Shaping a minibinder for the SIS domain of glutamine–fructose-6-phosphate aminotransferase

How does a small protein cover a largely helical surface where greasy side chains lie among hydroxyl groups and positive charges? Burying hydrocarbon is favorable, but a polar group stripped of water needs a new partner. That is the problem posed by our target, the SIS domain of Escherichia coli glutamine–fructose-6-phosphate aminotransferase.

Here is the target: ADELLSKVEHIQILACGTSYNSGMVSRYWFESLAGIPCDVEIASEFRYRKSAVRRNSLMITLSQSGETADTLAGLRLSKELGYLGSLAICNVPGSSLVRESDLALMTNAGTEIGVASTKAFTTQLTVLLMLVAKLSRLKGL

And here is the starting 65-residue minibinder: QSPAYIKRVTKELIAILRLLRKNGGNASVAELKKRAPNFSDDQIESVIEIYRQYVTEDFDIPDEQ

This is the structural model for those sequences.
Amino acid sequence: ADELLSKVEHIQILACGTSYNSGMVSRYWFESLAGIPCDVEIASEFRYRKSAVRRNSLMITLSQSGETADTLAGLRLSKELGYLGSLAICNVPGSSLVRESDLALMTNAGTEIGVASTKAFTTQLTVLLMLVAKLSRLKGL
Amino acid sequence: QSPAYIKRVTKELIAILRLLRKNGGNASVAELKKRAPNFSDDQIESVIEIYRQYVTEDFDIPDEQ
Repeated sequence: ADELLSKVEHIQILACGTSYNSGMVSRYWFESLAGIPCDVEIASEFRYRKSAVRRNSLMITLSQSGETADTLAGLRLSKELGYLGSLAICNVPGSSLVRESDLALMTNAGTEIGVASTKAFTTQLTVLLMLVAKLSRLKGL
Repeated sequence: QSPAYIKRVTKELIAILRLLRKNGGNASVAELKKRAPNFSDDQIESVIEIYRQYVTEDFDIPDEQ
């Protein structure tokens, strides 16, 4: 984990729905606290544009289920595009996003269907903030 | 999500995580709620669980800017 994370120079976040909001908050943290440029994109839009992949860019996917179709399609496309690696943040271990990513961090928001959106949002933010802190430490910040 | 909301959530979440670090992960929900009054008990419990899961993997709390 640390070997991959120590190389990160850019973050690309893909998400849909309320997970996109978590990504937008975390962009502030990646830039101001870890000094790492971060782009956040709705997963369906990622598929329909020609993109320039930044050097040593980590693909982060945010999802509750780990099965969001547009996000999974974006992850699969990104593997053809030369990203440094991939990290899934989601609530469901063993999901497609987790299985197909190089790393995974779990939100542990509970297993019940219909988890309140504020709890899902808070757990995503907590994981993202701790990841930001890890990256900051690896960069000597 | 407004800029004011983001600032408030950031401040309160950092405060929760800092108290957890100070107390070795053992702060009560009541103690943490004083630092983060806009978080529900369930949200605070979730933060505690995540902190405990990842603090041993060298995730640390960022310094306040």

None of these binders was made or assayed; all structures and outcomes are computed. The binder meets the target through its first and third helices and its loops. We compare each variant with the parent, the best design so far.

We begin with serine 46 to alanine, phenylalanine 59 to leucine and glutamate 64 to tyrosine. Against the starting design, predicted binding is better. Position 46, in the third helix, stays against target Lys119. In the binder's tail loop, Leu59 keeps target Met130 and Lys134 but gives up Leu131, while Tyr64 finds target Leu33, a greasy partner better suited to a ring than a carboxylate. We cannot divide the credit, and all three carry forward.

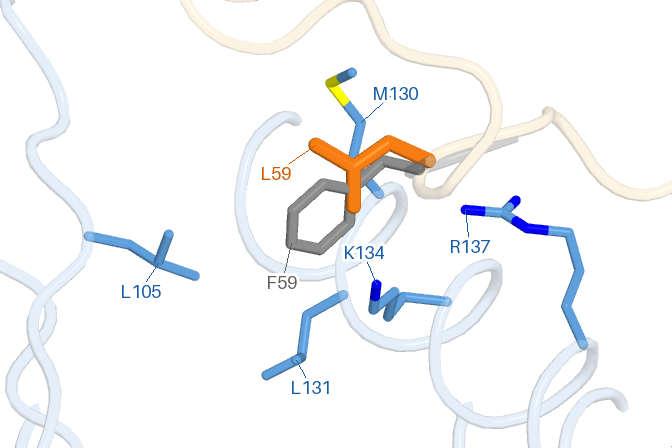
Phenylalanine 59 to leucine, with the old side chain gray, the new one orange, and target residues including Met130, Leu131 and Lys134 blue. Each close-up shows one of several predicted models, with close polar atoms joined by dashes; the text follows the consensus of the predictions, so the two can differ.

For glutamine 53 to methionine, predicted binding is slightly improved relative to the parent. In the third helix, glutamine only grazes target Met106 and Asn108, whereas methionine rests against Asn108. Its flexible, nonpolar chain may be easier to bury there. Binder Phe39 loses contact with target Thr122, but the substitution stays.

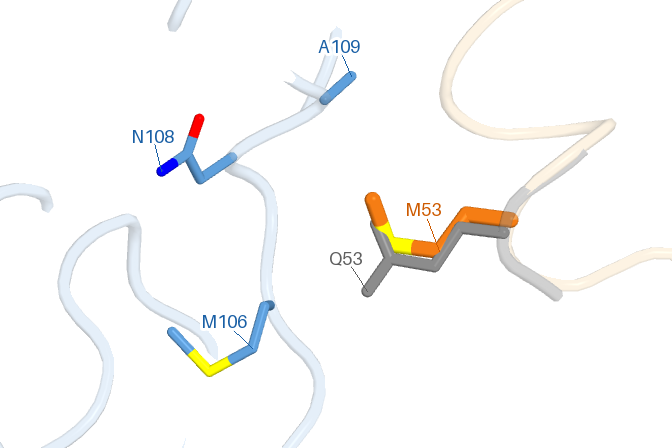
Glutamine 53 to methionine beside target Met106, Asn108 and Ala109.

I'd call alanine 46 to serine with leucine 59 to phenylalanine a predicted loser for binding the target. Ser46 lies against target Lys119, where alanine only brushes Thr123, and Phe59 adds target Ala133 to its Met130 contact. So more contact need not mean a better design. The parent stands.

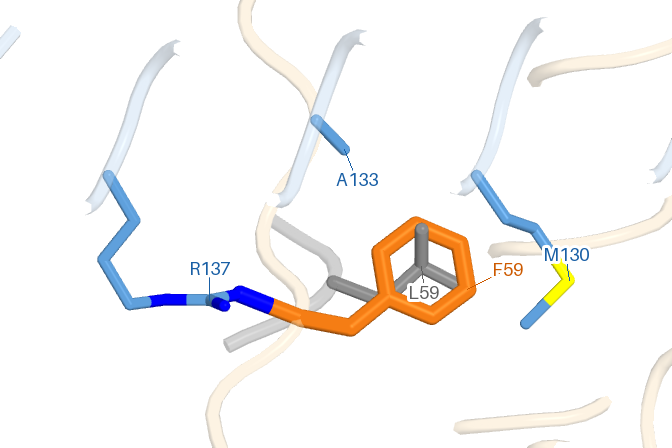
Leucine 59 to phenylalanine near target Met130, Ala133 and Arg137.

Next come tyrosine 5 to phenylalanine, isoleucine 16 to methionine and tyrosine 51 to phenylalanine, all in helices. The prediction is slightly better than for the parent, and all are kept. Before and after, ring 5 skims target Phe121, ring 51 skims target Met130, and position 16 has no lasting partner. Shedding hydroxyls near greasy residues may help, but the contacts do not show why.

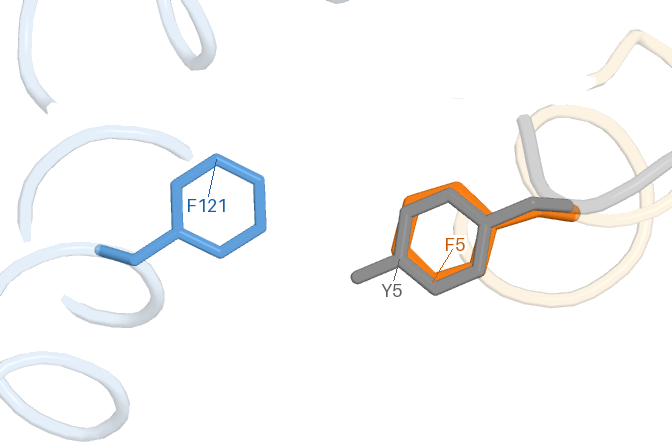
Tyrosine 5 to phenylalanine beside target Phe121.

With phenylalanine 39 to tyrosine, glutamate 49 to leucine and leucine 59 to valine, computed binding is essentially unchanged. Either ring at loop position 39 meets target Thr122. Leu49 loses glutamate's contact with target Ala109, and position 59 shifts from target Met130 to Ala133, Lys134 and Arg137. Gains and losses may cancel, and we keep the parent.

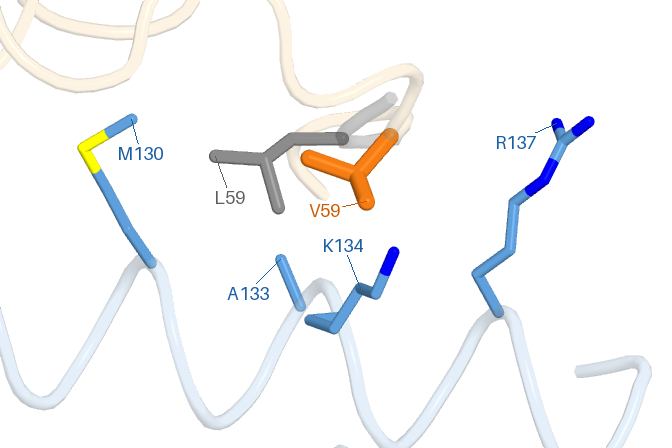
Leucine 59 to valine among target Met130, Ala133, Lys134 and Arg137.

I'd call arginine 21 to lysine with aspartate 42 to glutamine a predicted winner for binding, and both carry forward. Neither helical position touches the target consistently, before or after. Elsewhere, the backbone of binder Asp58 gains a hydrogen bond to target Arg137, so the benefit may be indirect.

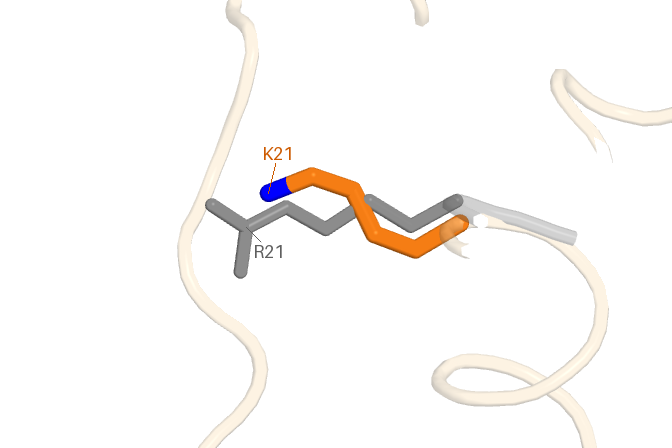
Arginine 21 to lysine, with no target residue near enough to draw.

Now take arginine 52 to glutamine, methionine 53 to glutamine and tyrosine 54 to phenylalanine, neighbors in the third helix. Modelled binding is about equivalent to the parent's. Position 52 remains unengaged. Phe54 keeps target Leu105 and adds Met130, but lacks the hydroxyl that bonds to the target's Met106 backbone. Gln53 now hydrogen-bonds to that residue's backbone, replacing methionine's packing and perhaps compensating. None is kept.

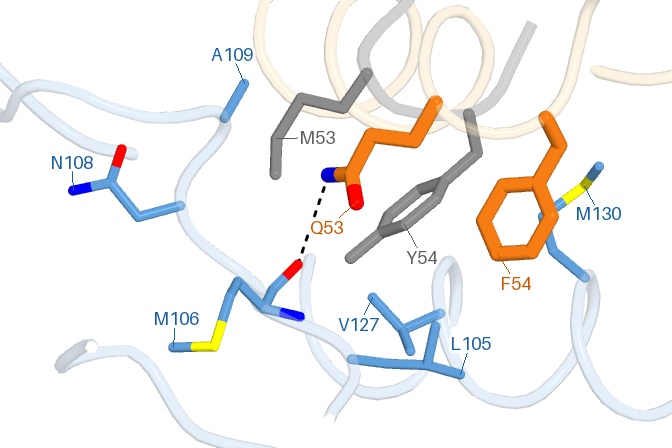
Tyrosine 54 to phenylalanine and methionine 53 to glutamine near target Leu105, Met106 and Met130.

For glutamine 42 to glutamate, alanine 46 to serine and glutamate 49 to serine, predicted binding is again about unchanged. Previously unpartnered, position 42 forms a salt bridge with target Lys119. Meanwhile position 46 loosens against that lysine, and position 49 leaves target Ala109 for a faint touch on Asn108. A surface ion pair competes with water, which may limit its value. The parent remains.

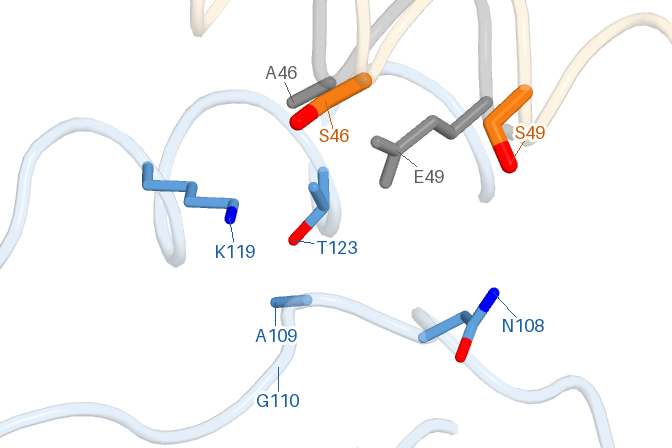
Alanine 46 to serine and glutamate 49 to serine near target Asn108, Ala109, Lys119 and Thr123.

I'd call glutamate 49 to serine, methionine 53 to glutamine and tyrosine 64 to aspartate a losing combination for predicted binding. Ser49 lets go of target Ala109, and Gln53 only grazes target Met106, where methionine sits firmly. Position 64 has no stable contact in either model. The binder's tail also loses contacts with target Leu33, Lys134 and Arg137, so the cost may be spread out. We set this variant aside.

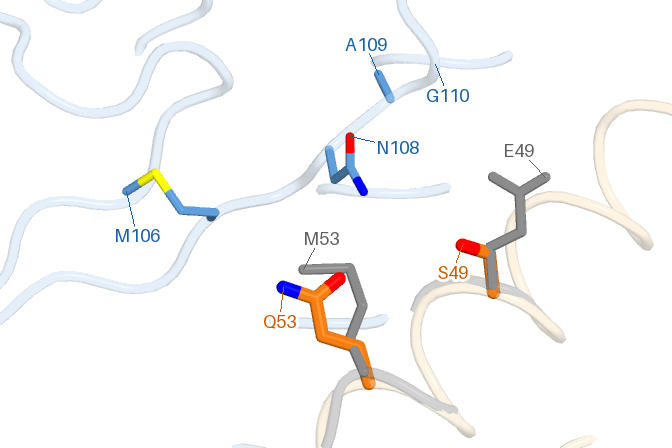
Methionine 53 to glutamine and glutamate 49 to serine beside target Met106, Asn108 and Ala109.

Isoleucine 6 to leucine, in the first helix, is predicted to bind about as well as the parent. Both isomers lie against target Val25 and Tyr28, suggesting that this greasy patch accepts either branching pattern. Isoleucine stays.

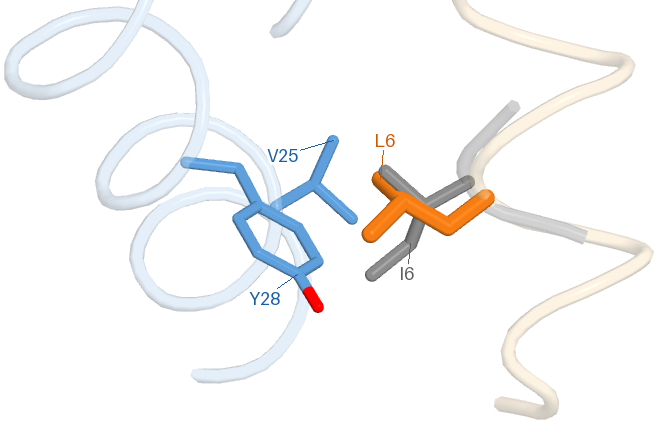
Isoleucine 6 to leucine beside target Val25 and Tyr28.

With threonine 10 to valine, glutamine 43 to glutamate and isoleucine 61 to leucine, predicted binding is greatly weakened relative to the parent. In the first helix, valine mimics threonine's shape and still touches target Trp29, but cannot make its hydrogen bond to that residue. Glu43 retains a hydrogen bond to target Thr122 while its packing moves from Thr118 and Thr122 to Lys119. Position 61 stays unengaged. The missing hydroxyl is a suspect, though this variant cannot isolate it. All three are dropped.

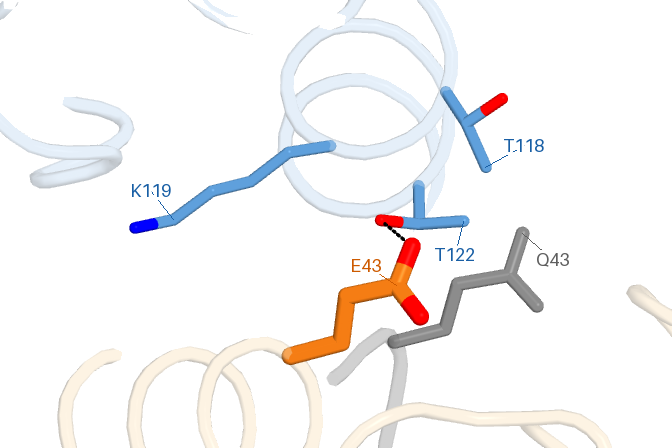
Glutamine 43 to glutamate near target Thr118, Lys119 and Thr122.

I'd call aspartate 60 to glutamate a narrow winner for predicted binding, and it joins the parent. Both tail residues only brush target Ala133 and Arg137. A longer reach toward the arginine's positive charge might help, but the contacts here show no clear difference.

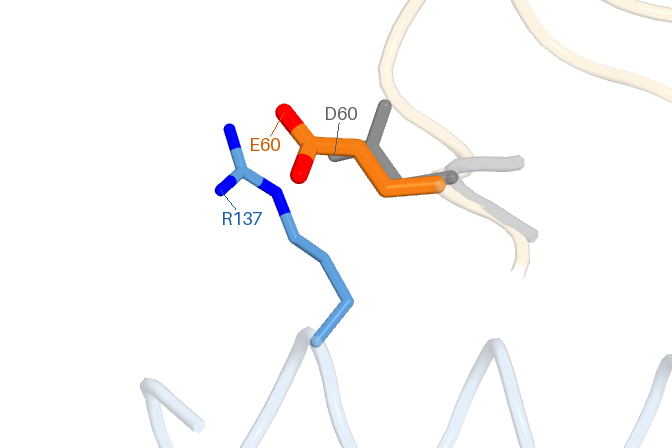
Aspartate 60 to glutamate beside target Arg137.

Glutamine 65 to asparagine is computed to be roughly equivalent to the parent. Neither amide, at the very end of the binder, holds on to the target, so shortening it plausibly matters little. We retain glutamine.

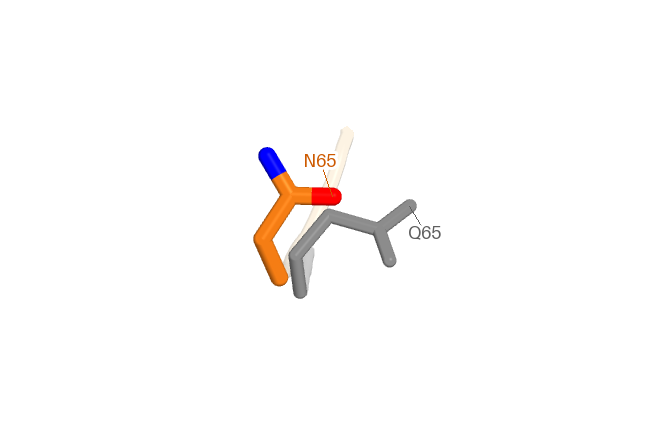
Glutamine 65 to asparagine, with no target residue close enough to show.

For proline 3 to methionine, lysine 11 to arginine and glutamate 49 to serine, modelled binding is slightly improved. Early in the first helix, Met3 reaches target Tyr28, which proline does not. Position 11 remains without a partner. Ser49 keeps the contact with target Ala109 and adds a hydrogen bond to its backbone, although serine makes no such bond in the earlier variants. Binder Tyr64 also gains packing and a hydrogen bond with target Tyr28. The three substitutions advance together.

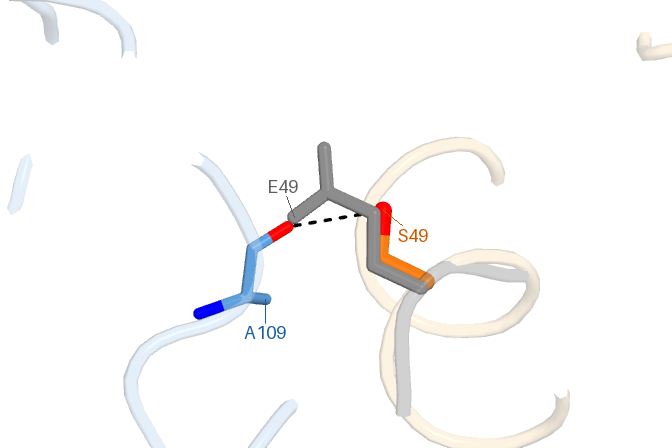
Glutamate 49 to serine beside target Ala109.

I'd call glutamine 43 to histidine neutral for predicted binding. In the third helix, histidine preserves the hydrogen bond to target Thr122, adds one to the Thr118 backbone and leans on Lys119. However, binder Met3 loses target Tyr28 and binder Ile50 loses target Thr107, possibly offsetting those gains. Glutamine stays.

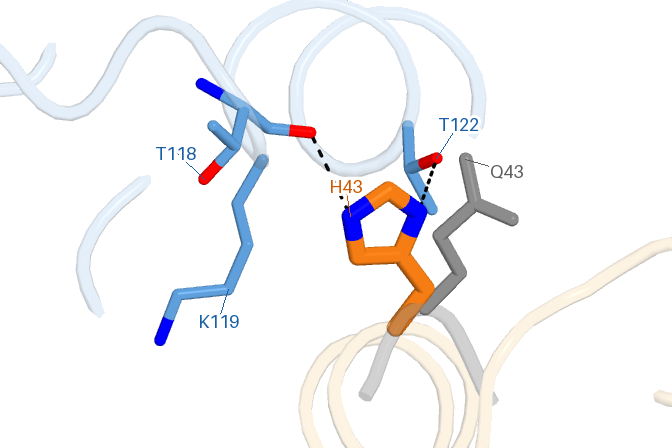
Glutamine 43 to histidine near target Thr118, Lys119 and Thr122.

Consider methionine 3 to leucine, phenylalanine 51 to tryptophan and leucine 59 to phenylalanine. Against the parent, predicted binding is worse. Leu3 still meets target Tyr28, but Trp51 loses target Met130, while position 59 trades target Ala133 for Met130 and keeps Lys134. The larger rings may fit poorly around that methionine. None carries forward.

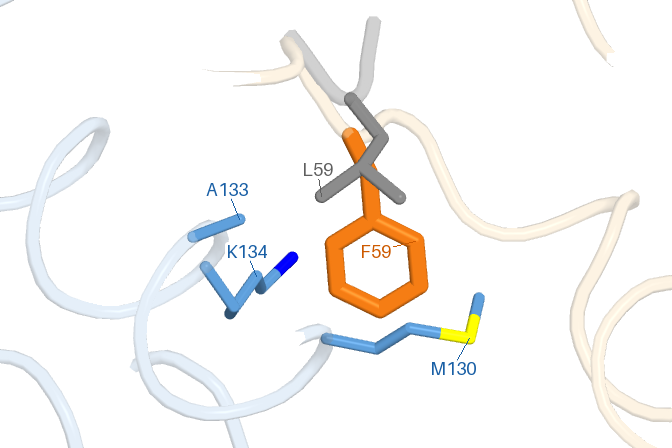
Leucine 59 to phenylalanine among target Met130, Ala133 and Lys134.

With tyrosine 54 to tryptophan and proline 62 to phenylalanine, computed binding is greatly weakened. Trp54 still covers target Leu105 and Met130 but loses the hydrogen bond to the Met106 backbone. Position 62 moves from target Ala133 to Ala104 and Met106, and binder Leu59 leaves target Ala133 and Lys134. Removing proline's rigidity may reroute the tail, though either substitution could be responsible. The parent stands.

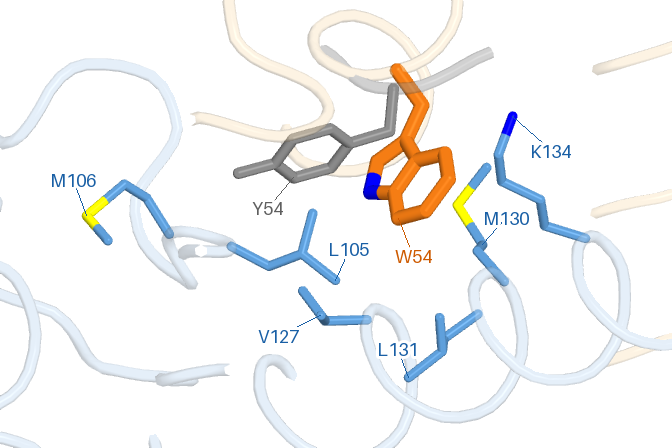
Tyrosine 54 to tryptophan near target Leu105, Met106 and Met130.

I'd call leucine 17 to phenylalanine a slight loser for predicted binding. From the first helix, leucine touches target Leu129, and the ring reaches Thr126 and Met130 as well. Yet binder Leu59 loses target Ala133 and Lys134, suggesting that the added bulk displaces the tail. We keep leucine.

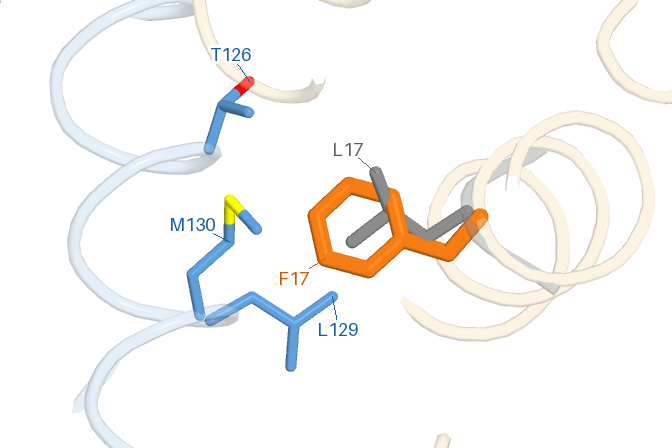
Leucine 17 to phenylalanine beside target Thr126, Leu129 and Met130.

Threonine 10 to isoleucine is predicted to bind far worse than the parent, and is discarded. Isoleucine still touches target Trp29 and exchanges Tyr28 for Val25, but the hydrogen bond to Trp29 disappears. Binder Met3, Phe5 and Ile6 each lose a partner as the helix's contacts rearrange. This single substitution, read alongside the valine variant, suggests that threonine's hydroxyl helps position the first helix.

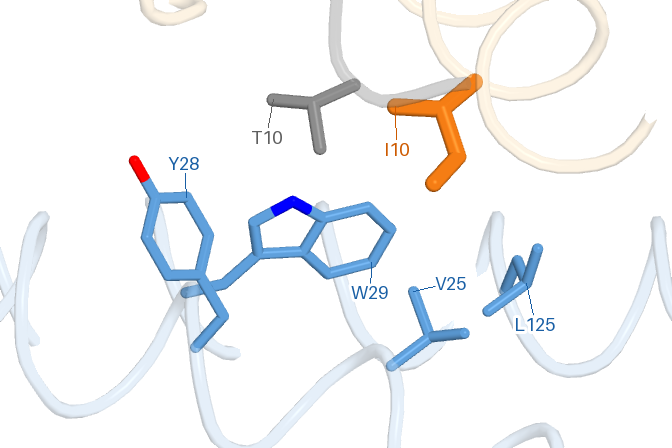
Threonine 10 to isoleucine among target Val25, Tyr28, Trp29 and Leu125.

The best design overall is therefore the variant that introduces Met3, Arg11 and Ser49. It also inherits Phe5, Met16, Lys21, Gln42, Ala46, Phe51, Met53, Leu59, Glu60 and Tyr64. Its predicted binding is far better than the starting design's, and its interface is modelled with confidence.

Here is its sequence: QSMAFIKRVTRELIAMLRLLKKNGGNASVAELKKRAPNFSDQQIEAVISIFRMYVTEDLEIPDYQ

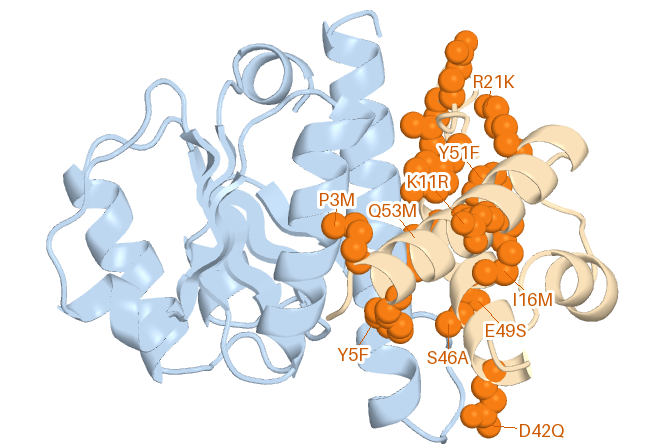
The whole final complex, with the target pale blue, the binder pale orange and side chains that differ from the start as orange spheres.

So what does this target want? Along the binder's first helix, the predictions favor nonpolar side chains: Met3 and Ile6 on target Tyr28, Phe5 on target Phe121, and Leu13, Ile14 and Leu17 on target Leu129. Amid them, they strongly favor threonine at position 10, hydrogen-bonded to target Trp29.

In the third helix, the favored design rests Ile50 among target Thr123, Thr126 and Val127, and Phe51 on target Met130. Polar groups flank this patch, with binder Gln43 bonding to target Thr122, Ser49 to the target's Ala109 backbone and Tyr54 to its Met106 backbone. Histidine also serves at binder position 43, and methionine has a slight edge at 53. In the tail, the favored arrangement puts Leu59 and Pro62 on target Ala133, Glu60 in a salt bridge with target Arg137, and Tyr64 against target Tyr28.

Above all, the predictions argue against a purely greasy side chain at binder position 10. They mildly disfavor phenylalanine at 17, and disfavor combinations containing tryptophan at 51 or 54 or phenylalanine at 59 or 62, although those effects are not isolated. On this surface, they favor moderate nonpolar packing with well-placed hydrogen bonds over sheer bulk.